Sequence variants of a helical minibinder against a chorismate mutase family protein

A lone cysteine, set in a helix rich in acidic residues, marks the binding site on the target, a chorismate mutase family protein from Actinomycetota. The site also takes in a second helix and a loop bearing proline and methionine.

Target sequence: MTEEHKATGLEELRAQLDEIDERMLRLVRERIQMIVRIAEHKREHGIPMMQPQRVESKHERAATFAAANGLDPSYLRRLYDLIIEESCRVEDEVIGARGDHHGDASRRDSGARA

Starting binder, 68 residues: HETADAKYRRDMRRVFRDTLRRKQRIVSAGDPYSPEADRKLDEEYERNRRDLYQAWRDYERDKAAEQQ

This is the structural model for those sequences.
Amino acid sequence: MTEEHKATGLEELRAQLDEIDERMLRLVRERIQMIVRIAEHKREHGIPMMQPQRVESKHERAATFAAANGLDPSYLRRLYDLIIEESCRVEDEVIGARGDHHGDASRRDSGARA
Amino acid sequence: HETADAKYRRDMRRVFRDTLRRKQRIVSAGDPYSPEADRKLDEEYERNRRDLYQAWRDYERDKAAEQQ
């Protein structure tokens, strides 16, 4: 096999990795956008920011996924540590913001919610 | 006077900031890829979890008191 064929094969693998990385980045953005929408909902309805049960659930799902797929559980836990830290920062910012808008909704029956 | 909701947000900011600072000290103190660094970082996860639950219990108590 020529040197050029070996280099072309590696370049092709690198292009596939780059495409995977692009999908990962877009998902990170989409996740943050969803956290903003959730935080806006919490702000509007007086729901407290991220609860520890949700944090624990995310870490447990990551560990289960790692075990099922031959991935390092510590790596995925650290990855989700970063993801959750940013989510909390975004929620705190959105819930604590005082906008110029008059977002008052008429009060409806506020029955218990899970 | 600070509402329970505002205090909870402040407590959550403190918990995550303190955890980040402690993790940074662990990875800066020696070989960040060593088994000892891994063990210490796992301990920080468990401590962070406990601290988050404490902040939540404080919030529940404070919220109930506001409704008295």

All structures and outcomes here are computed rather than measured, with effects on binding inferred from the interfaces of predicted complexes. Each design mutates the running best, which is initially the starting binder.

Design 1. F16→N replaces a ring in the binder's first helix that rests against target I84, E85 and C88. With this mutation, the predicted affinity for the target falls. N16 only grazes C88, suggesting that a short polar side chain covers this partly nonpolar patch poorly. F16 stays.

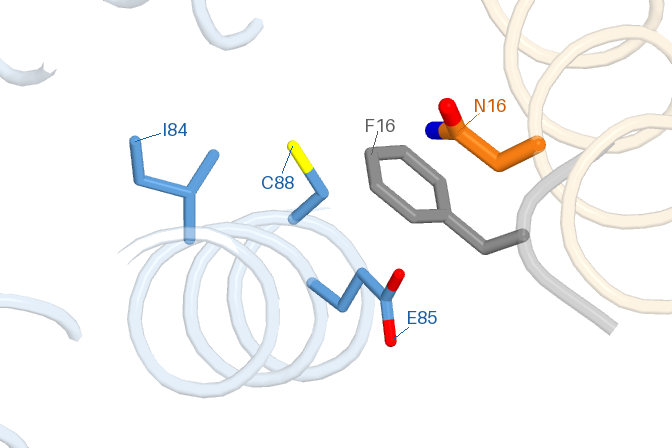
F16→N beside target I84, E85 and C88, with the old side chain in gray, the new one in orange and target residues in blue. Here and below, any dashes link polar atoms that lie close in one sampled model; the discussion ignores those that don't recur across predictions.

Design 2. R9→K alters a first-helix arginine that lies against target M49 and I95 and forms a salt bridge with D92. For this variant, we expect weaker binding than the running best's. K9 keeps only the M49 contact, and binder M12 loses its own contact with M49. Positive charge alone appears not to substitute for arginine's reach and broad guanidinium group, and R9 stays.

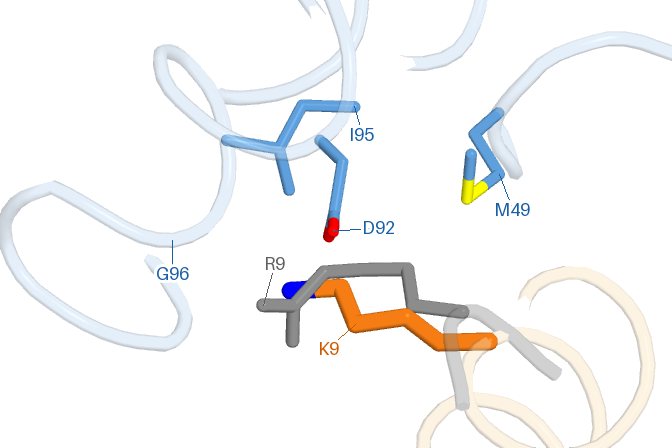
R9→K beside target M49, D92, I95 and G96.

Design 3. F16→M exchanges the ring facing target I84, E85 and C88 for a flexible nonpolar chain. Compared with the running best, this mutation produces tighter predicted binding. The binder shifts, and M16 meets target D81, I84 and E85. Binder R13 gains contact with target C88 and R89, and binder R9 settles against D92, although binder K23 loses its salt bridge to E85. Methionine's flexibility may let the helix seat more closely. F16→M is carried forward.

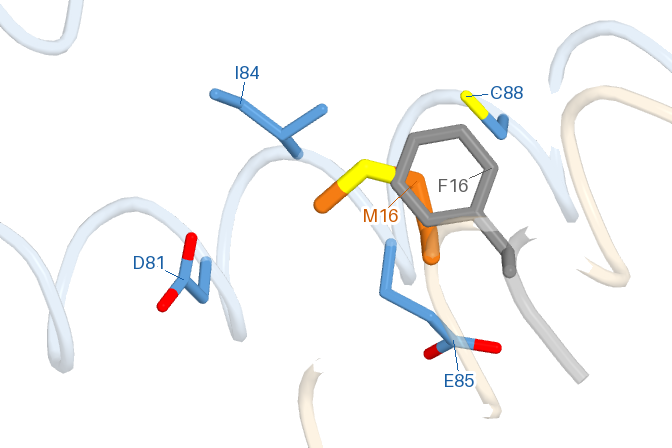
F16→M beside target D81, I84, E85 and C88.

Design 4. K63→Y changes a residue late in the binder's second helix that has no persistent contact with the target. The computed result is tighter binding. Y63 has no persistent partner either, so the contacts do not explain the gain. K63→Y is carried forward.

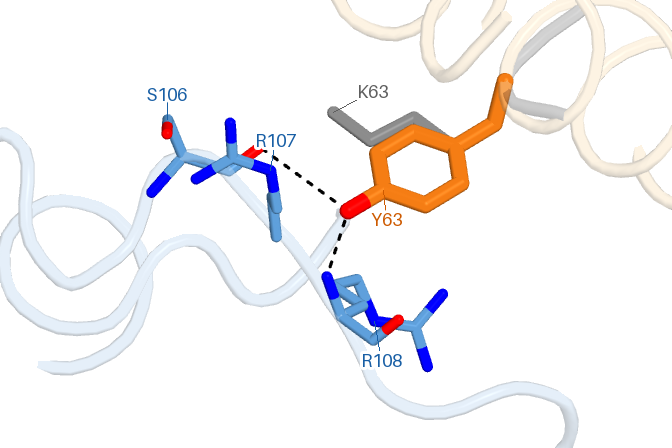
K63→Y with target S106, R107 and R108, the old binder superimposed on the new pose.

Design 5. L20→V shortens a first-helix side chain nestled against target D81, L82 and E85. Predicted binding deteriorates sharply versus the running best. V20 only brushes E85, binder R13 parts from target C88 and R89, and binder M16 parts from D81, while the backbone of binder P32 gains a hydrogen bond to target R78. In this sequence context, the mutation seems to unsettle the whole first helix. L20 stays.

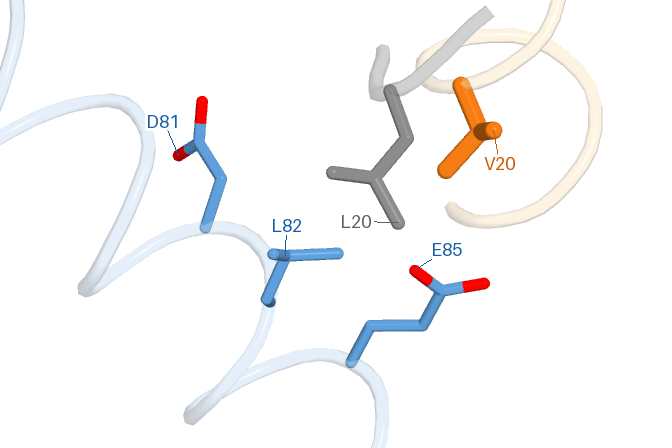
L20→V beside target D81, L82 and E85.

Design 6. R13→Y replaces a first-helix arginine that runs along target C88, R89 and D92 and pairs with the charge of D92. In the modelled complex, this variant binds less favorably than the running best. Y13 contacts target E85, C88 and R89 but not D92, and binder K23 no longer rests against target D81. The ring probably cannot make up for the lost salt bridge, and R13 stays.

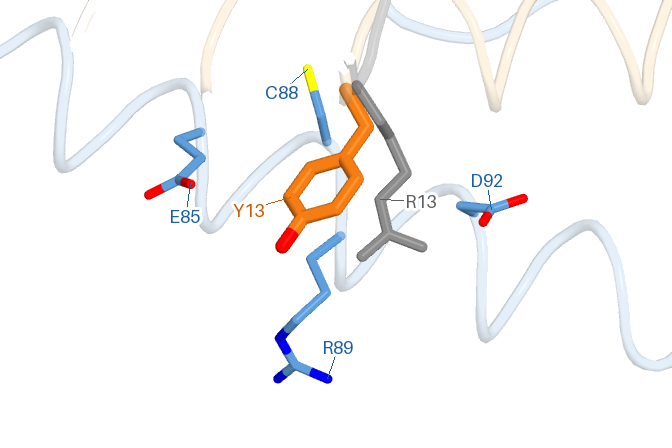
R13→Y beside target E85, C88, R89 and D92.

Design 7. R13→W and Y53→R are made together. Binder R13 engages target C88, R89 and D92, while Y53, in the second helix, leans on target P52 and Q53 and hydrogen-bonds to E56. With both mutations, predicted affinity falls. W13 contacts E85, C88, R89 and D92 and hydrogen-bonds to E85, but cannot form a salt bridge. R53 keeps P52, loses Q53 and pairs with the charge of E56. Either mutation could be responsible, and neither is kept.

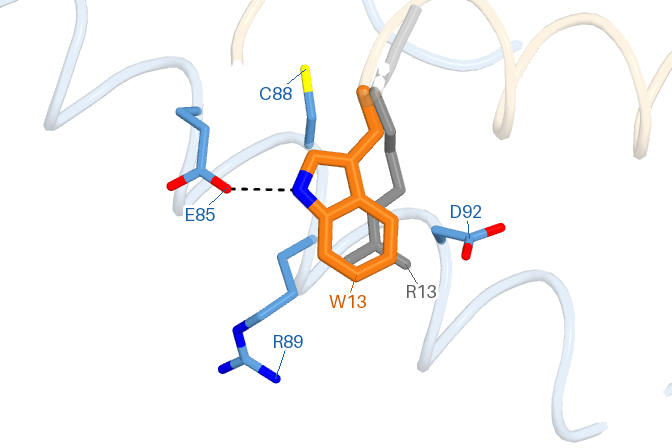
R13→W beside target E85, C88, R89 and D92.

Design 8. Y63→L replaces the second-helix tyrosine that lacks a stable target partner. For this variant, we expect binding on par with the running best's. L63 likewise makes no lasting contact. Because leucine serves equally well, the gain in design 4 may owe more to removing lysine than to adding a ring. Y63 stays.

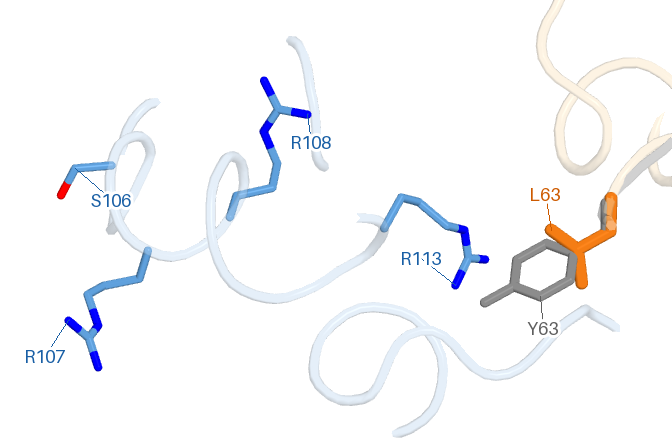
Y63→L with target S106, R107, R108 and R113.

Design 9. L20→F and Y63→F alter the binder leucine facing target D81, L82 and E85 and the tyrosine with no lasting contact. Compared with the running best, the pair produces much looser predicted binding. F20 only skims E85, and F63 remains unengaged. Binder R13 loses target C88 and R89, and binder M16 loses D81, although salt bridges form from binder K23 to target E85 and from binder D38 to target R78. The losses resemble those of design 5, which points to position 20 without isolating it. Neither mutation is kept.

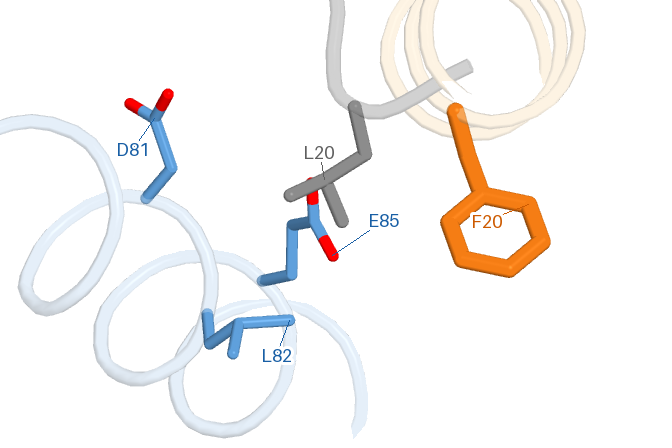
L20→F beside target D81, L82 and E85.

Design 10. R9→N removes the binder arginine that now contacts target M49, D92 and I95, with a salt bridge to D92. The computed result is weaker binding. N9 reaches only M49. As with lysine, the likely cost is the loss of the D92 pairing and the I95 contact. R9 stays.

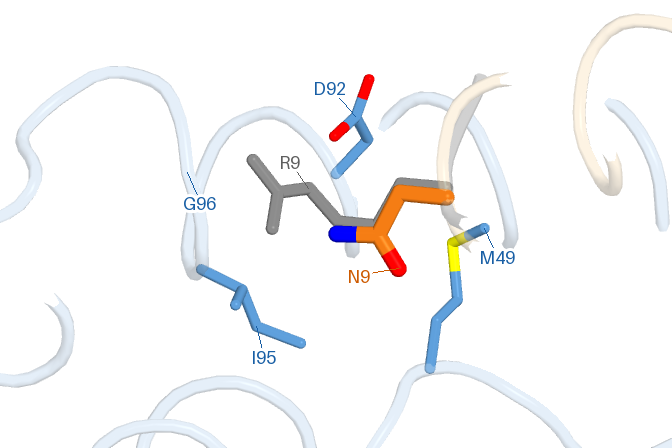
R9→N beside target M49, D92, I95 and G96.

Design 11. M16→I is combined with N48→K. Binder M16 sits against target D81, I84 and E85, whereas N48, in the second helix, lightly touches target V55 and H59. Predicted binding deteriorates greatly versus the running best. The binder cannot be placed reliably on the target, so no new contacts can be assigned. Branched isoleucine may fit poorly where methionine bends, but the added lysine could also be at fault. Neither mutation is kept.

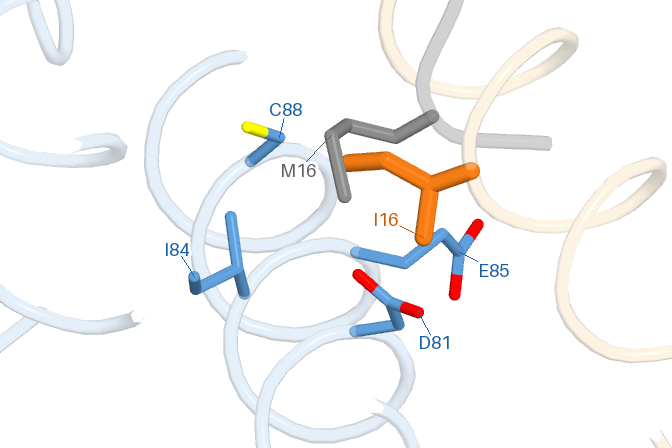
M16→I with target D81, I84, E85 and C88, the variant superimposed on the earlier design's pose.

Design 12. L20→V is combined with D38→Q. Binder L20 contacts target D81, L82 and E85, while D38, in the second helix, has no stable partner in the running best. In the modelled complex, this variant binds more favorably than the running best. V20 retains leucine's contacts, Q38 grazes target D72 and S74, and binder R49 no longer lies against target E56, though their salt bridge remains. Only D38→Q separates this design from design 5, so it accounts for the reversal when valine is present. Removing a negative charge near D72 may ease repulsion and help the binder seat. Whether valine itself contributes is unresolved. Both mutations are carried forward.

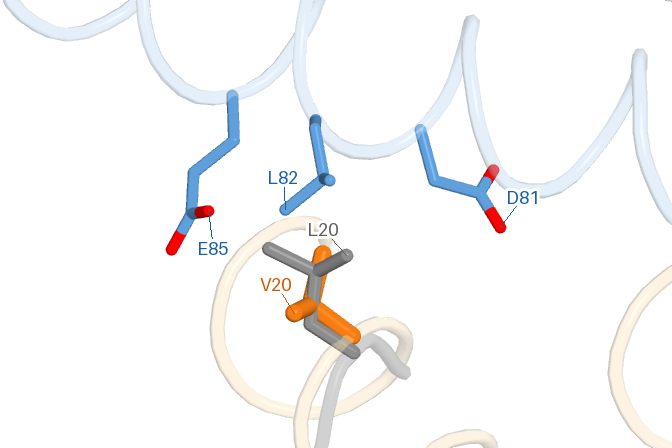
L20→V beside target D81, L82 and E85.

Design 13. D5→G removes a side chain early in the first helix that makes glancing contact with target P48 and I95. With this mutation, predicted affinity stays about where it was. G5 only brushes target D100, and the aspartate appears to contribute little. The running best is unchanged.

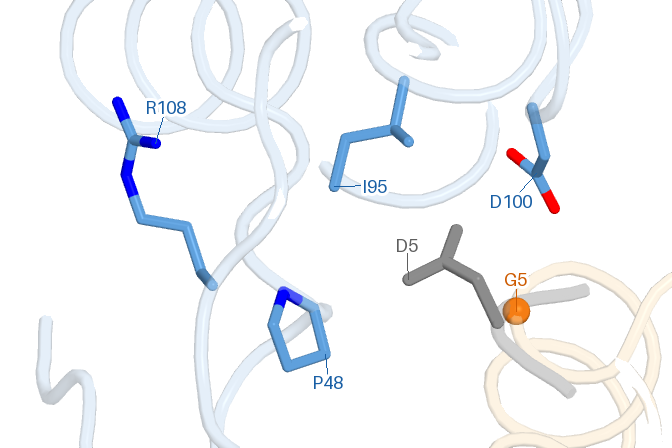
D5→G with target P48, I95, D100 and R108.

Design 14. M12→V and Y53→S shrink a side chain in each binder helix. M12 touches target M49, and Y53 covers target P52 and Q53 while hydrogen-bonding to E56. For this variant, we expect weaker binding than the running best's. V12 still meets M49, but S53 retains only a faint contact with P52. Loss of the tyrosine's surface and hydrogen bond is the likelier cause, although the mutations are not tested separately. Neither is kept.

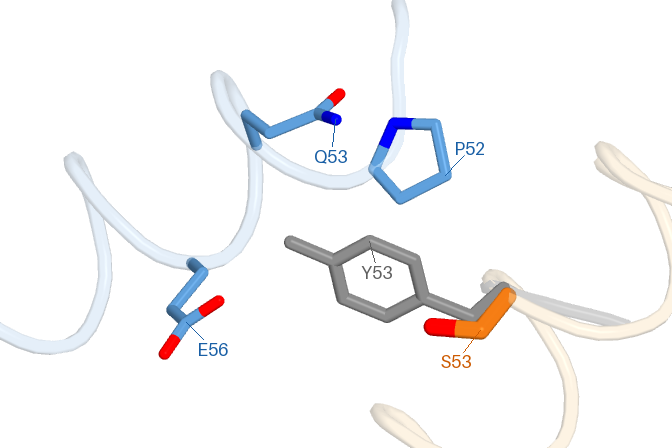
Y53→S beside target P52, Q53 and E56.

Design 15. D5→N neutralizes the binder aspartate at the fringe of target P48 and I95. Compared with the running best, this mutation produces roughly equivalent predicted binding. N5 skims target I47, P48 and I95, binder R9 gains a salt bridge to target D100, and binder R49 again lies against E56. These additions bring no evident benefit, and charge at position 5 seems unimportant. D5 stays.

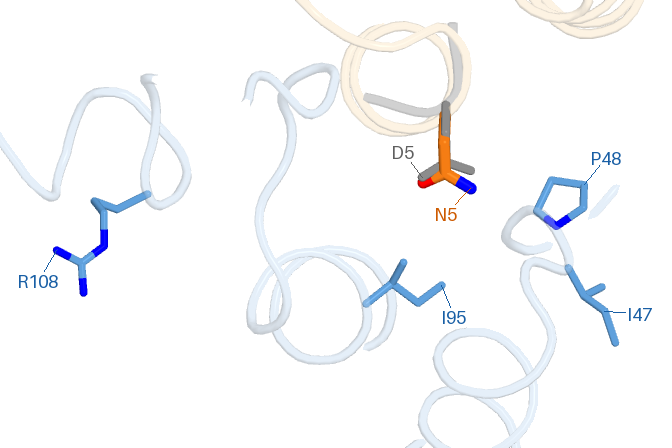
D5→N with target I47, P48, I95 and R108.

Design 16. Y45→S removes a second-helix ring that rests against target H59 and R77. The computed result is essentially unaltered binding. S45 keeps only a slight contact with R77, suggesting that even a large interface residue can be dispensable. The running best retains Y45.

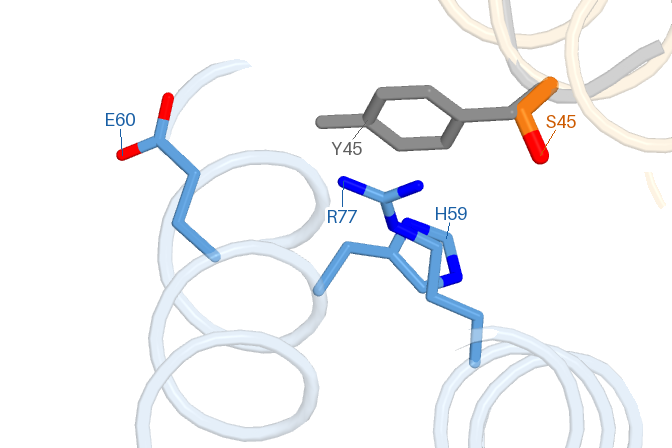
Y45→S beside target H59, E60 and R77.

Design 17. Y33→T changes a residue in the binder's connecting loop that leans on target D72. Predicted binding holds steady versus the running best. T33 has no lasting target contact, while binder R49 regains close contact with target E56. The loop's contact with D72 is probably peripheral. Y33 stays.

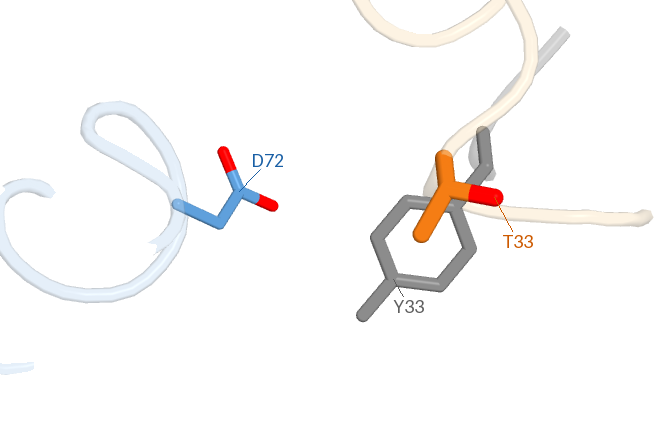
Y33→T with target D72.

Design 18. Q67→N shortens a residue at the end of the binder's second helix that has no stable target partner. In the modelled complex, this variant binds about as favorably as the running best. N67 is also unengaged, consistent with a conservative change outside the interface. Q67 stays.

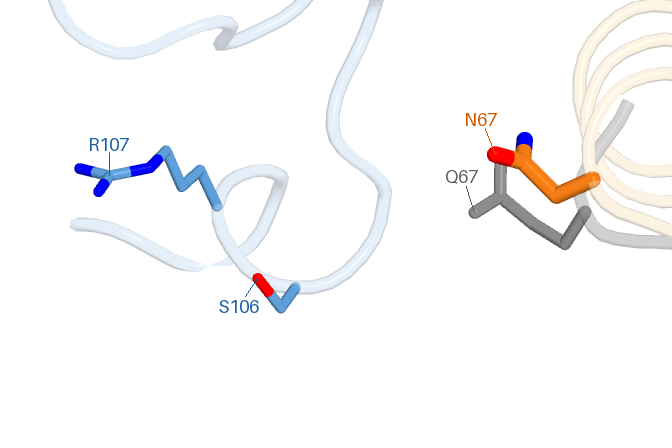
Q67→N with target S106 and R107.

The best of the series is design 12, which carries F16→M, L20→V, D38→Q and K63→Y. Its predicted binding is far stronger than the starting binder's, and its interface is modelled with confidence.

Final binder sequence: HETADAKYRRDMRRVMRDTVRRKQRIVSAGDPYSPEAQRKLDEEYERNRRDLYQAWRDYERDYAAEQQ

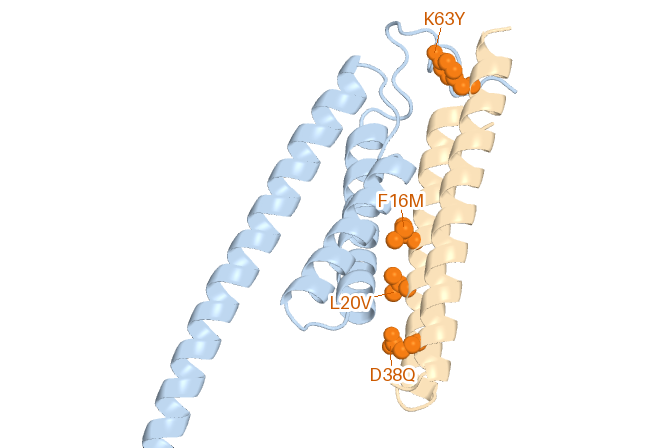
The whole final complex, with the target in pale blue, the binder in pale orange and side chains that differ from the start as orange spheres.

The predictions favor a binder whose first helix follows the target's acidic helix, with arginines at positions 9 and 13 pairing with target D92 and lysine at 23 pairing with D81. Between them, they favor flexible methionine at 16 against target I84 and an aliphatic residue at 20 against L82. Valine suits position 20 when position 38 is glutamine, but not when it is aspartate. Tyrosine or leucine is preferred to lysine at 63, for reasons the contacts do not reveal.

Elsewhere in the modelled interface, binder Y8, M12, L52, Y53, W56 and Y59 lay aromatic and other nonpolar side chains over the target stretch from P48 to E56, although none is tested alone. Binder positions 5, 33, 45 and 67 tolerate the substitutions tried. The predictions argue against replacing either arginine at 9 or 13 and against a short polar residue at 16. With less certainty, because the evidence comes from paired mutations, they also disfavor isoleucine at 16, phenylalanine at 20 and loss of the tyrosine at 53.